# Editing a minibinder against nicotinamidase

The starting design is a 75-residue minibinder: MRRFRFPRGSLESYKPSAWMIQGYERVLPLTPEQAERFKELFERMQDALERKDIEALDRIVDEFEELLDEVAASQ

Its target is nicotinamidase: METVKSTRNVLVAVDVQHDFIDGSLAVTKGEQVVAPLNTIAETVRHHDGQVVFTRDWHPAKTPHFTNFGGQWPVHCVAGTTGASFHDKLDVQPNDIIINKGMGQTDGYSGWEGQSDTGETLETIITPRTPHEKVKVFLGGLATDFCVKATALNIANHFRDDARVSIHLLREAIRAVGLTPTDEEEALAAMKEARVLAVSTDEAKMIIKRSVQ

Co-folded model of the target and the binder:
Amino acid sequence: METVKSTRNVLVAVDVQHDFIDGSLAVTKGEQVVAPLNTIAETVRHHDGQVVFTRDWHPAKTPHFTNFGGQWPVHCVAGTTGASFHDKLDVQPNDIIINKGMGQTDGYSGWEGQSDTGETLETIITPRTPHEKVKVFLGGLATDFCVKATALNIANHFRDDARVSIHLLREAIRAVGLTPTDEEEALAAMKEARVLAVSTDEAKMIIKRSVQ
Amino acid sequence: MRRFRFPRGSLESYKPSAWMIQGYERVLPLTPEQAERFKELFERMQDALERKDIEALDRIVDEFEELLDEVAASQ
């Protein structure tokens, strides 16, 4: 008989894709999120947690893009190199991939997306029993955009549910940083919503202790 | 002719607008003169964002929409 876990760890790695690293919407030093995300993903998998990757996955003809009435330049078109995860990102067969920005939506938050089998961040993170605690670890690109949007959606949805906590992987995020204060402001907004930054080492320790 | 339109009206709108504009620089074929004009406007935009100057941001976005419409018209 399988033992009922009291804590489940979930890594959510946001939009670690070529167009956000070295393509049309490149984030400065965006590739540096890869190694710490791989470290946490391995730790989460080893302790029977879930690893989730979100990605922008736009149809070529979407109202998100300028040519079809939107505001964004072309990026992350499904099936193109720009939409591909970074080559060194460690995506395993059992990991969950959340596609966002498909149909007529903009897809700023991973909360809006779903997997090929219909899983969403909501269904993944929601505690399975009244006694299960879920610890979400969040990182990816960009701190001040999709990461912040995803973090705040999760935090807002579960703000009255003490079973769910959210940690931001400080070393696994990079900001667009259009001004010198953008990252600090994004971190402050997430902290106000109880999304607290942790180092890679702190996250590993939390994950290992949560399953003991 | 296609018209570029960026979100505006609030500080929260101008940050994604600036990122969108940065992306257009990378994907549109700018002449050397257009690229220099873009660089000058973008530096002004970053400064206005830091100062939280909404009126300046609105005017700078007008200038960006005009510049990008010129680029699109020359395609």

All structures and binding effects here are computed rather than measured, and they may be mistaken.

The binder lays two helices against a site made mostly of loops. On helix 1, W19 sits among target residues F20, L25, W72, F145 and V176, while K15 forms salt bridges with target D182 and E185. Binder M20 and Y24 lie against the target loop around W72, and binder R26 and V27 meet target S24. Helix 2 covers target L178 to P180, and the binder's N-terminal loop reaches target T66, N67 and Q71. Each design below is made from the parent sequence, meaning the best one so far.

1. If P16K/M20I is applied, predicted binding goes up. On helix 1, P16 rests on target F145, whereas K16 reaches target W72. I20 keeps the methionine's contacts with target Q71 and W72. Laying a long lysine side chain against an aromatic ring may help, but neither edit is tested alone. Both enter the parent sequence.

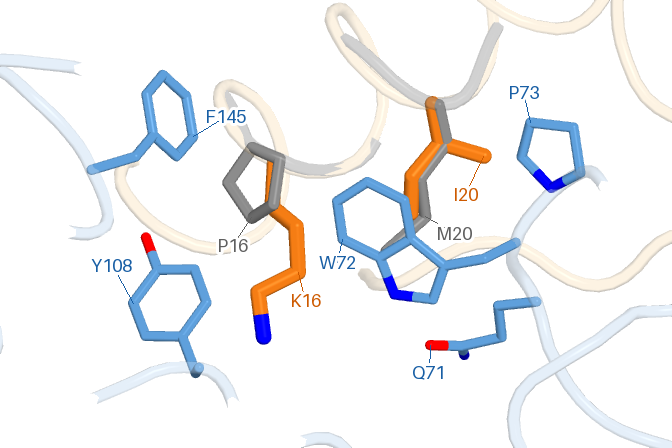
P16K/M20I near target Q71, W72 and F145, with old side chains in gray, new ones in orange and target residues in blue. Throughout, dashed lines are the polar contacts of just the one model drawn; the discussion ignores those that don't recur across predictions.

2. The G23N design is predicted to bind far less tightly than the parent sequence. G23, on helix 1, only grazes target S24, L25 and P73. Asparagine presses against S24 and L25, while binder Y24 loses its hold on target W72 and binder I20 leaves target Q71. A side chain here probably shifts the helix, and glycine stays.

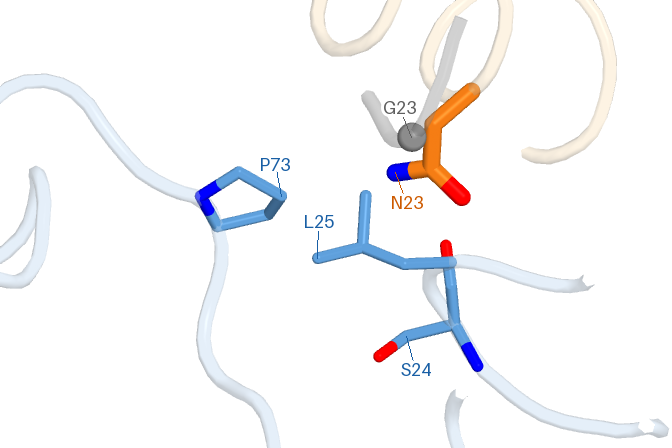
G23N beside target S24, L25 and P73.

3. Consider F4D/A18M: modelled affinity falls sharply. In the parent sequence, loop residue F4 lies against target T66, and A18 on helix 1 against target L178. The edited binder cannot be placed reliably, so contacts cannot show whether the new charge or the added bulk is responsible. Neither edit is kept.

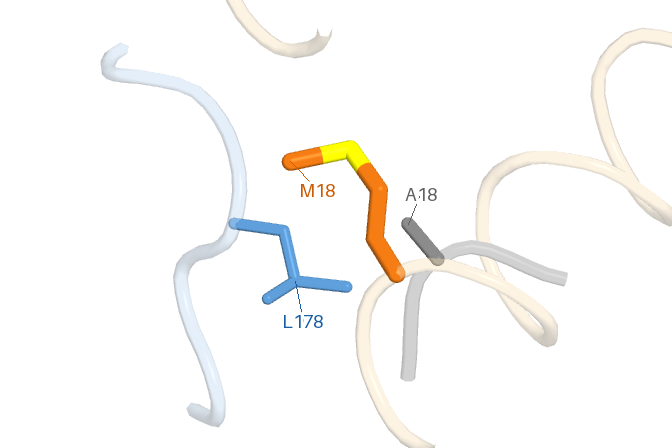
A18M beside target L178.

4. With W19F, binding is expected to stay flat. The smaller ring on helix 1 still meets target L25, W72, F145 and V176, although it no longer reaches F20. Phenylalanine seems to fill enough of this hydrophobic pocket, but the parent sequence retains tryptophan.

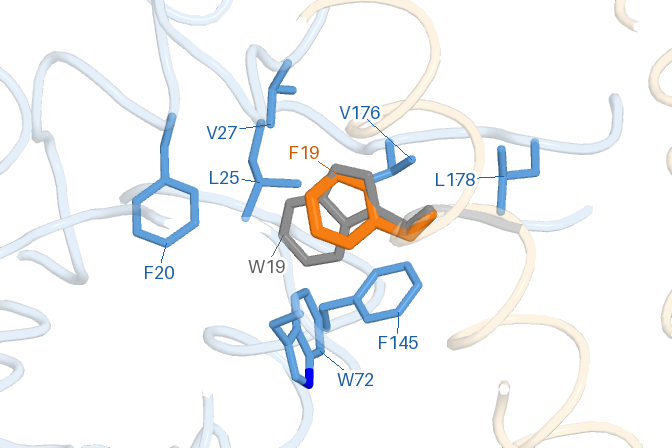
W19F among target F20, L25, W72, F145 and V176.

5. The Y24H design is predicted to bind more tightly. On helix 1, histidine preserves the hydrogen bond to target T66 and the contact with P73. It stops leaning on target W72, and its hydrogen bond to the target backbone moves from W72 to Q71. A compact polar ring may fit this loop more comfortably. H24 is carried forward.

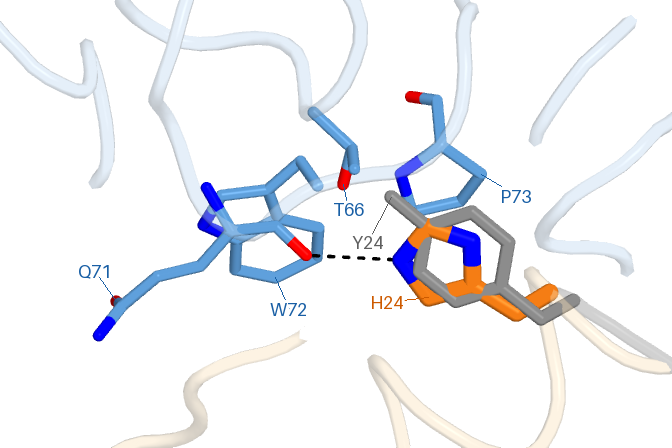
Y24H beside target T66, Q71, W72 and P73.

6. Take K15Y/H24M, both on helix 1: computed affinity is greatly lowered. Tyrosine lacks the charge that pairs K15 with target D182 and E185, and methionine cannot reproduce the histidine's hydrogen bonds to target T66 and Q71. Either loss could matter, but there is no dependable model of the new complex. Both edits are dropped.

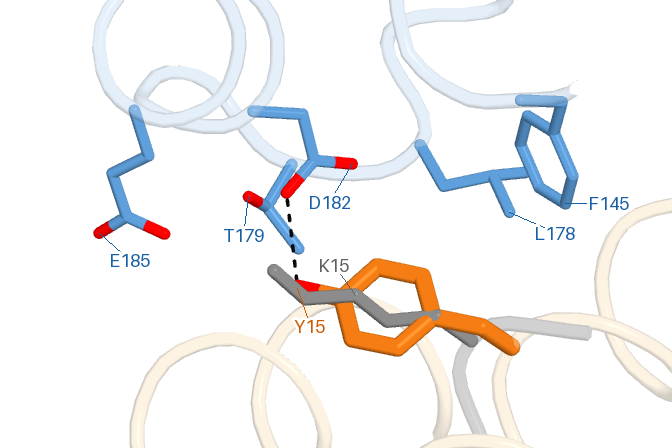
K15Y near target F145, D182 and E185.

7. If K15L/R26L/E50K is applied, predicted binding drops steeply. On helix 1, L15 forfeits the salt bridges to target D182 and E185, and L26 still touches target S24 but loses the hydrogen bonds to the S24 and A26 backbone. On helix 2, E50 rests on target T179 and P180, whereas K50 only brushes T179. The lost polar pairings are a plausible cause, though the edits cannot be separated. None is kept.

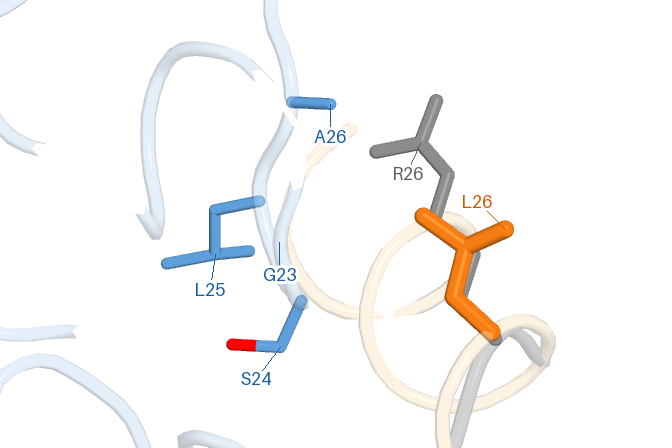
R26L beside target G23, S24, L25 and A26.

8. The P7S/R26H design is expected to bind about as tightly as the parent sequence. Loop residue S7 replaces the proline's packing against target Q71 with hydrogen bonds. H26 keeps the bond to the backbone of target S24 but loses the one to A26. Gains and losses may cancel, or both may be small. The parent sequence is unchanged.

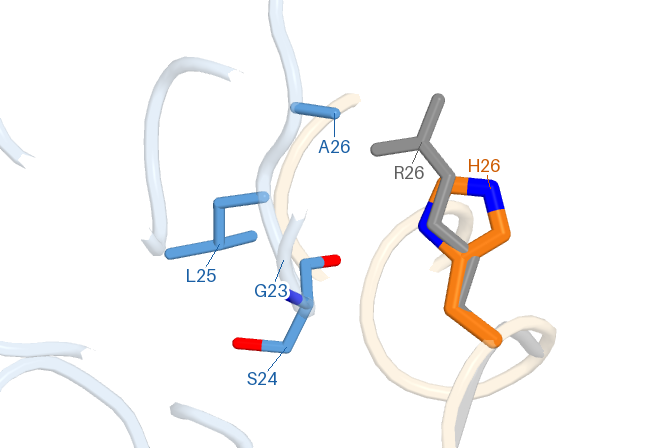
R26H beside target S24 and A26.

9. Consider Q22N: modelled affinity is lowered. Q22, on helix 1, only skims target V176 and L178, and the shorter asparagine makes no consistent contact. So faint a change does not readily explain the loss. Glutamine stays.

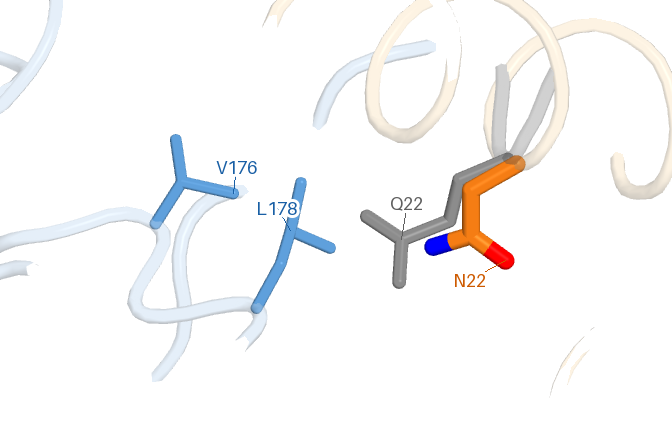
Q22N near target V176 and L178.

10. With K52R, predicted binding holds level. In the loop after helix 2, either side chain forms a salt bridge with target E185, suggesting that the shape of the charged group matters little here. Lysine is retained.

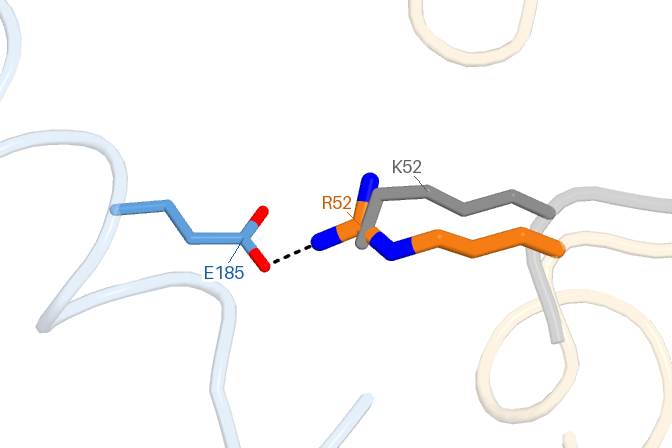
K52R beside target E185.

11. The K16R/I20A/L49M design is computed to bind more tightly. R16 adds target F145 to the lysine's contacts with W72 and Y108, plausibly because its flat, charged guanidinium group suits aromatic rings. A20 still touches target Q71 and W72, and binder S17 gains a hydrogen bond to Q71, which binder F6 now also meets. On helix 2, M49 reaches target L178 as well as T179. All three edits join the parent sequence, though this design alone cannot divide the credit.

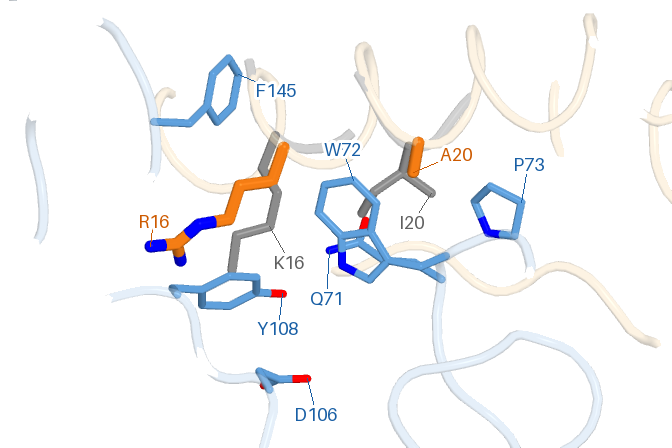
K16R/I20A among target Q71, W72, Y108 and F145.

12. Take F6M/W19F/A20V: predicted affinity is much lower. Loop residue M6 nearly loses target Q71, F19 gives up target F20, and V20 keeps target W72 but not Q71. Binder S17 also loses its hydrogen bond, and binder R16 leaves target F145. Since W19F alone is neutral in an earlier parent sequence, the other edits or the combination are likelier causes. All are discarded.

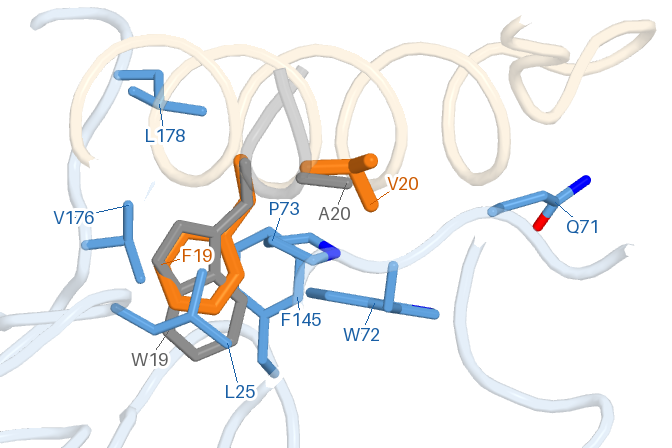
W19F/A20V among target L25, Q71, W72, F145 and V176.

13. If P7A is applied, binding is expected to stay about the same. The proline's contact with target Q71 gives way to a hydrogen bond from the binder backbone. Together with the earlier serine, this suggests that the loop does not depend on the proline ring. The edit is not carried forward.

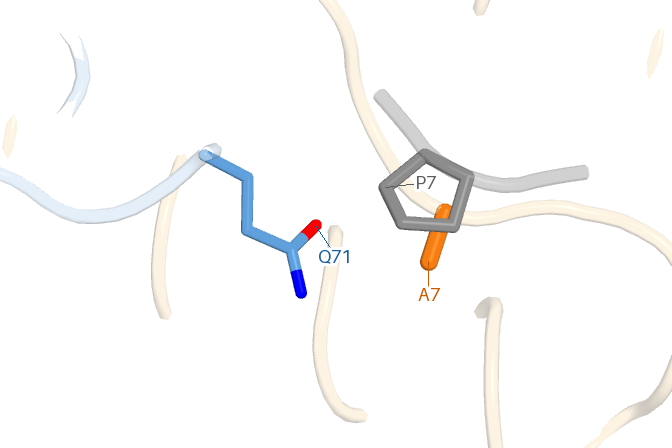
P7A beside target Q71.

14. The R3M/A20V design is predicted to bind less tightly. Loop residue R3 lies against target T66, which methionine hardly reaches. V20 maintains contact with target Q71 and W72, yet the bond from binder S17 to Q71 again disappears. Valine may crowd that spot, although R3M could contribute too. Neither is kept.

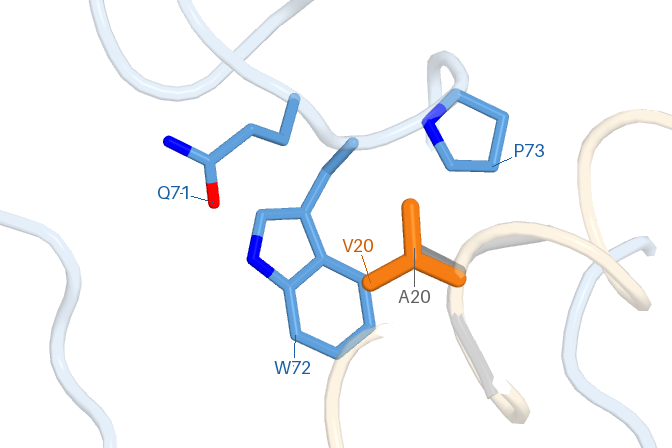
A20V beside target Q71, W72 and P73.

15. Consider F4M/Q22Y: computed affinity falls. M4 gives up the phenylalanine's contact with target T66 and only grazes G69. Position 22 swaps faint contact with target V176 and L178 for faint contact with S24 and A26, while binder R26 moves its hydrogen bonding from those last two residues to target G23. The tyrosine may displace the arginine, but its effect is not isolated. Both edits are dropped.

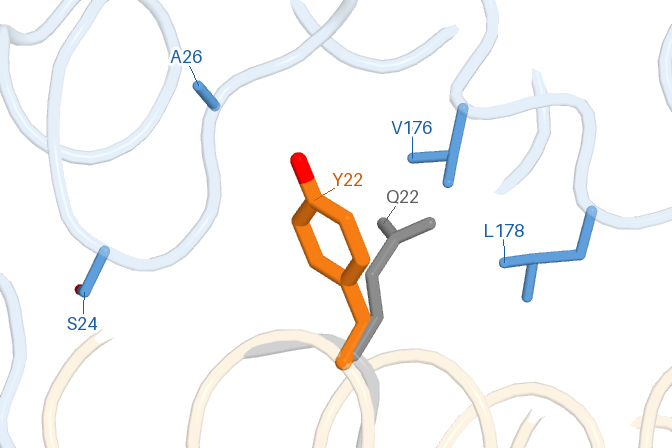
Q22Y with target S24, A26, V176 and L178.

16. With F6Y/S17Q, predicted binding goes down. In the parent sequence, F6 rests against target Q71 and S17, on helix 1, hydrogen-bonds to it. Both replacements scarcely touch it, and binder F4 also leaves target T66. The larger side chains may fit poorly around Q71, and the parent sequence stands.

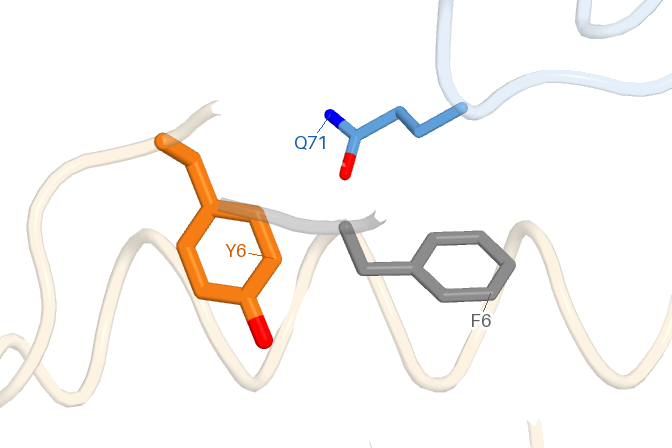
F6Y near target Q71, with the old binder laid onto the new pose.

17. The A20I design is modelled as binding less tightly. Isoleucine meets target Q71 and W72 just as alanine does, but binder F6 and S17 lose their hold on Q71, and binder R16 leaves target F145. A new salt bridge from binder E12 to target K148 does not make up the difference. This single edit suggests that a small residue at position 20 lets its neighbours settle against the target. Alanine stays.

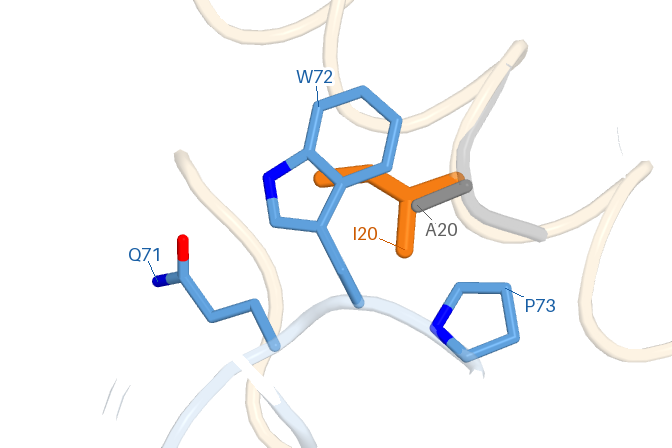
A20I beside target Q71, W72 and P73.

The best overall is design 11, which carries P16R/M20A/Y24H/L49M relative to the start. Its interface is modelled with confidence, and it is predicted to bind far better than the starting design.

Its sequence is: MRRFRFPRGSLESYKRSAWAIQGHERVLPLTPEQAERFKELFERMQDAMERKDIEALDRIVDEFEELLDEVAASQ

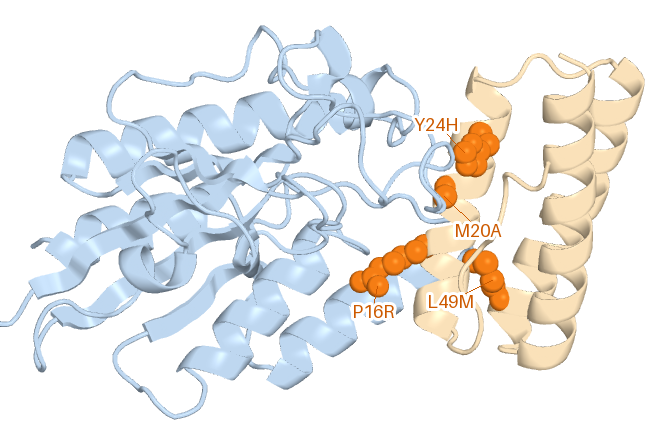
The whole final complex, with the target in pale blue, the binder in pale orange and the side chains of P16R/M20A/Y24H/L49M as orange spheres.

Against this target, the predictions favor an interface carried by helix 1. Binder position 19 holds an aromatic ring, tryptophan or phenylalanine, in the pocket lined by target L25, W72, F145 and V176. Single edits support alanine over isoleucine at binder position 20, glycine over asparagine at 23, and histidine over tyrosine at 24. Evidence from combined edits points to a positive charge at binder position 15 facing target D182 and E185, R16 against the target's aromatic rings, S17 bonded to target Q71, and a hydrogen-bond donor at binder position 26. Helix 2 adds M49 against target L178 and T179, while binder positions 7 and 52 tolerate the replacements tried.

The predictions disfavor extra bulk at binder positions 20 and 23, shortening Q22, and combinations that strip away polar pairings or replace F4 or F6. They favor side chains that leave their neighbours' interactions intact, since a residue can keep or gain contacts of its own while the design as a whole gets worse.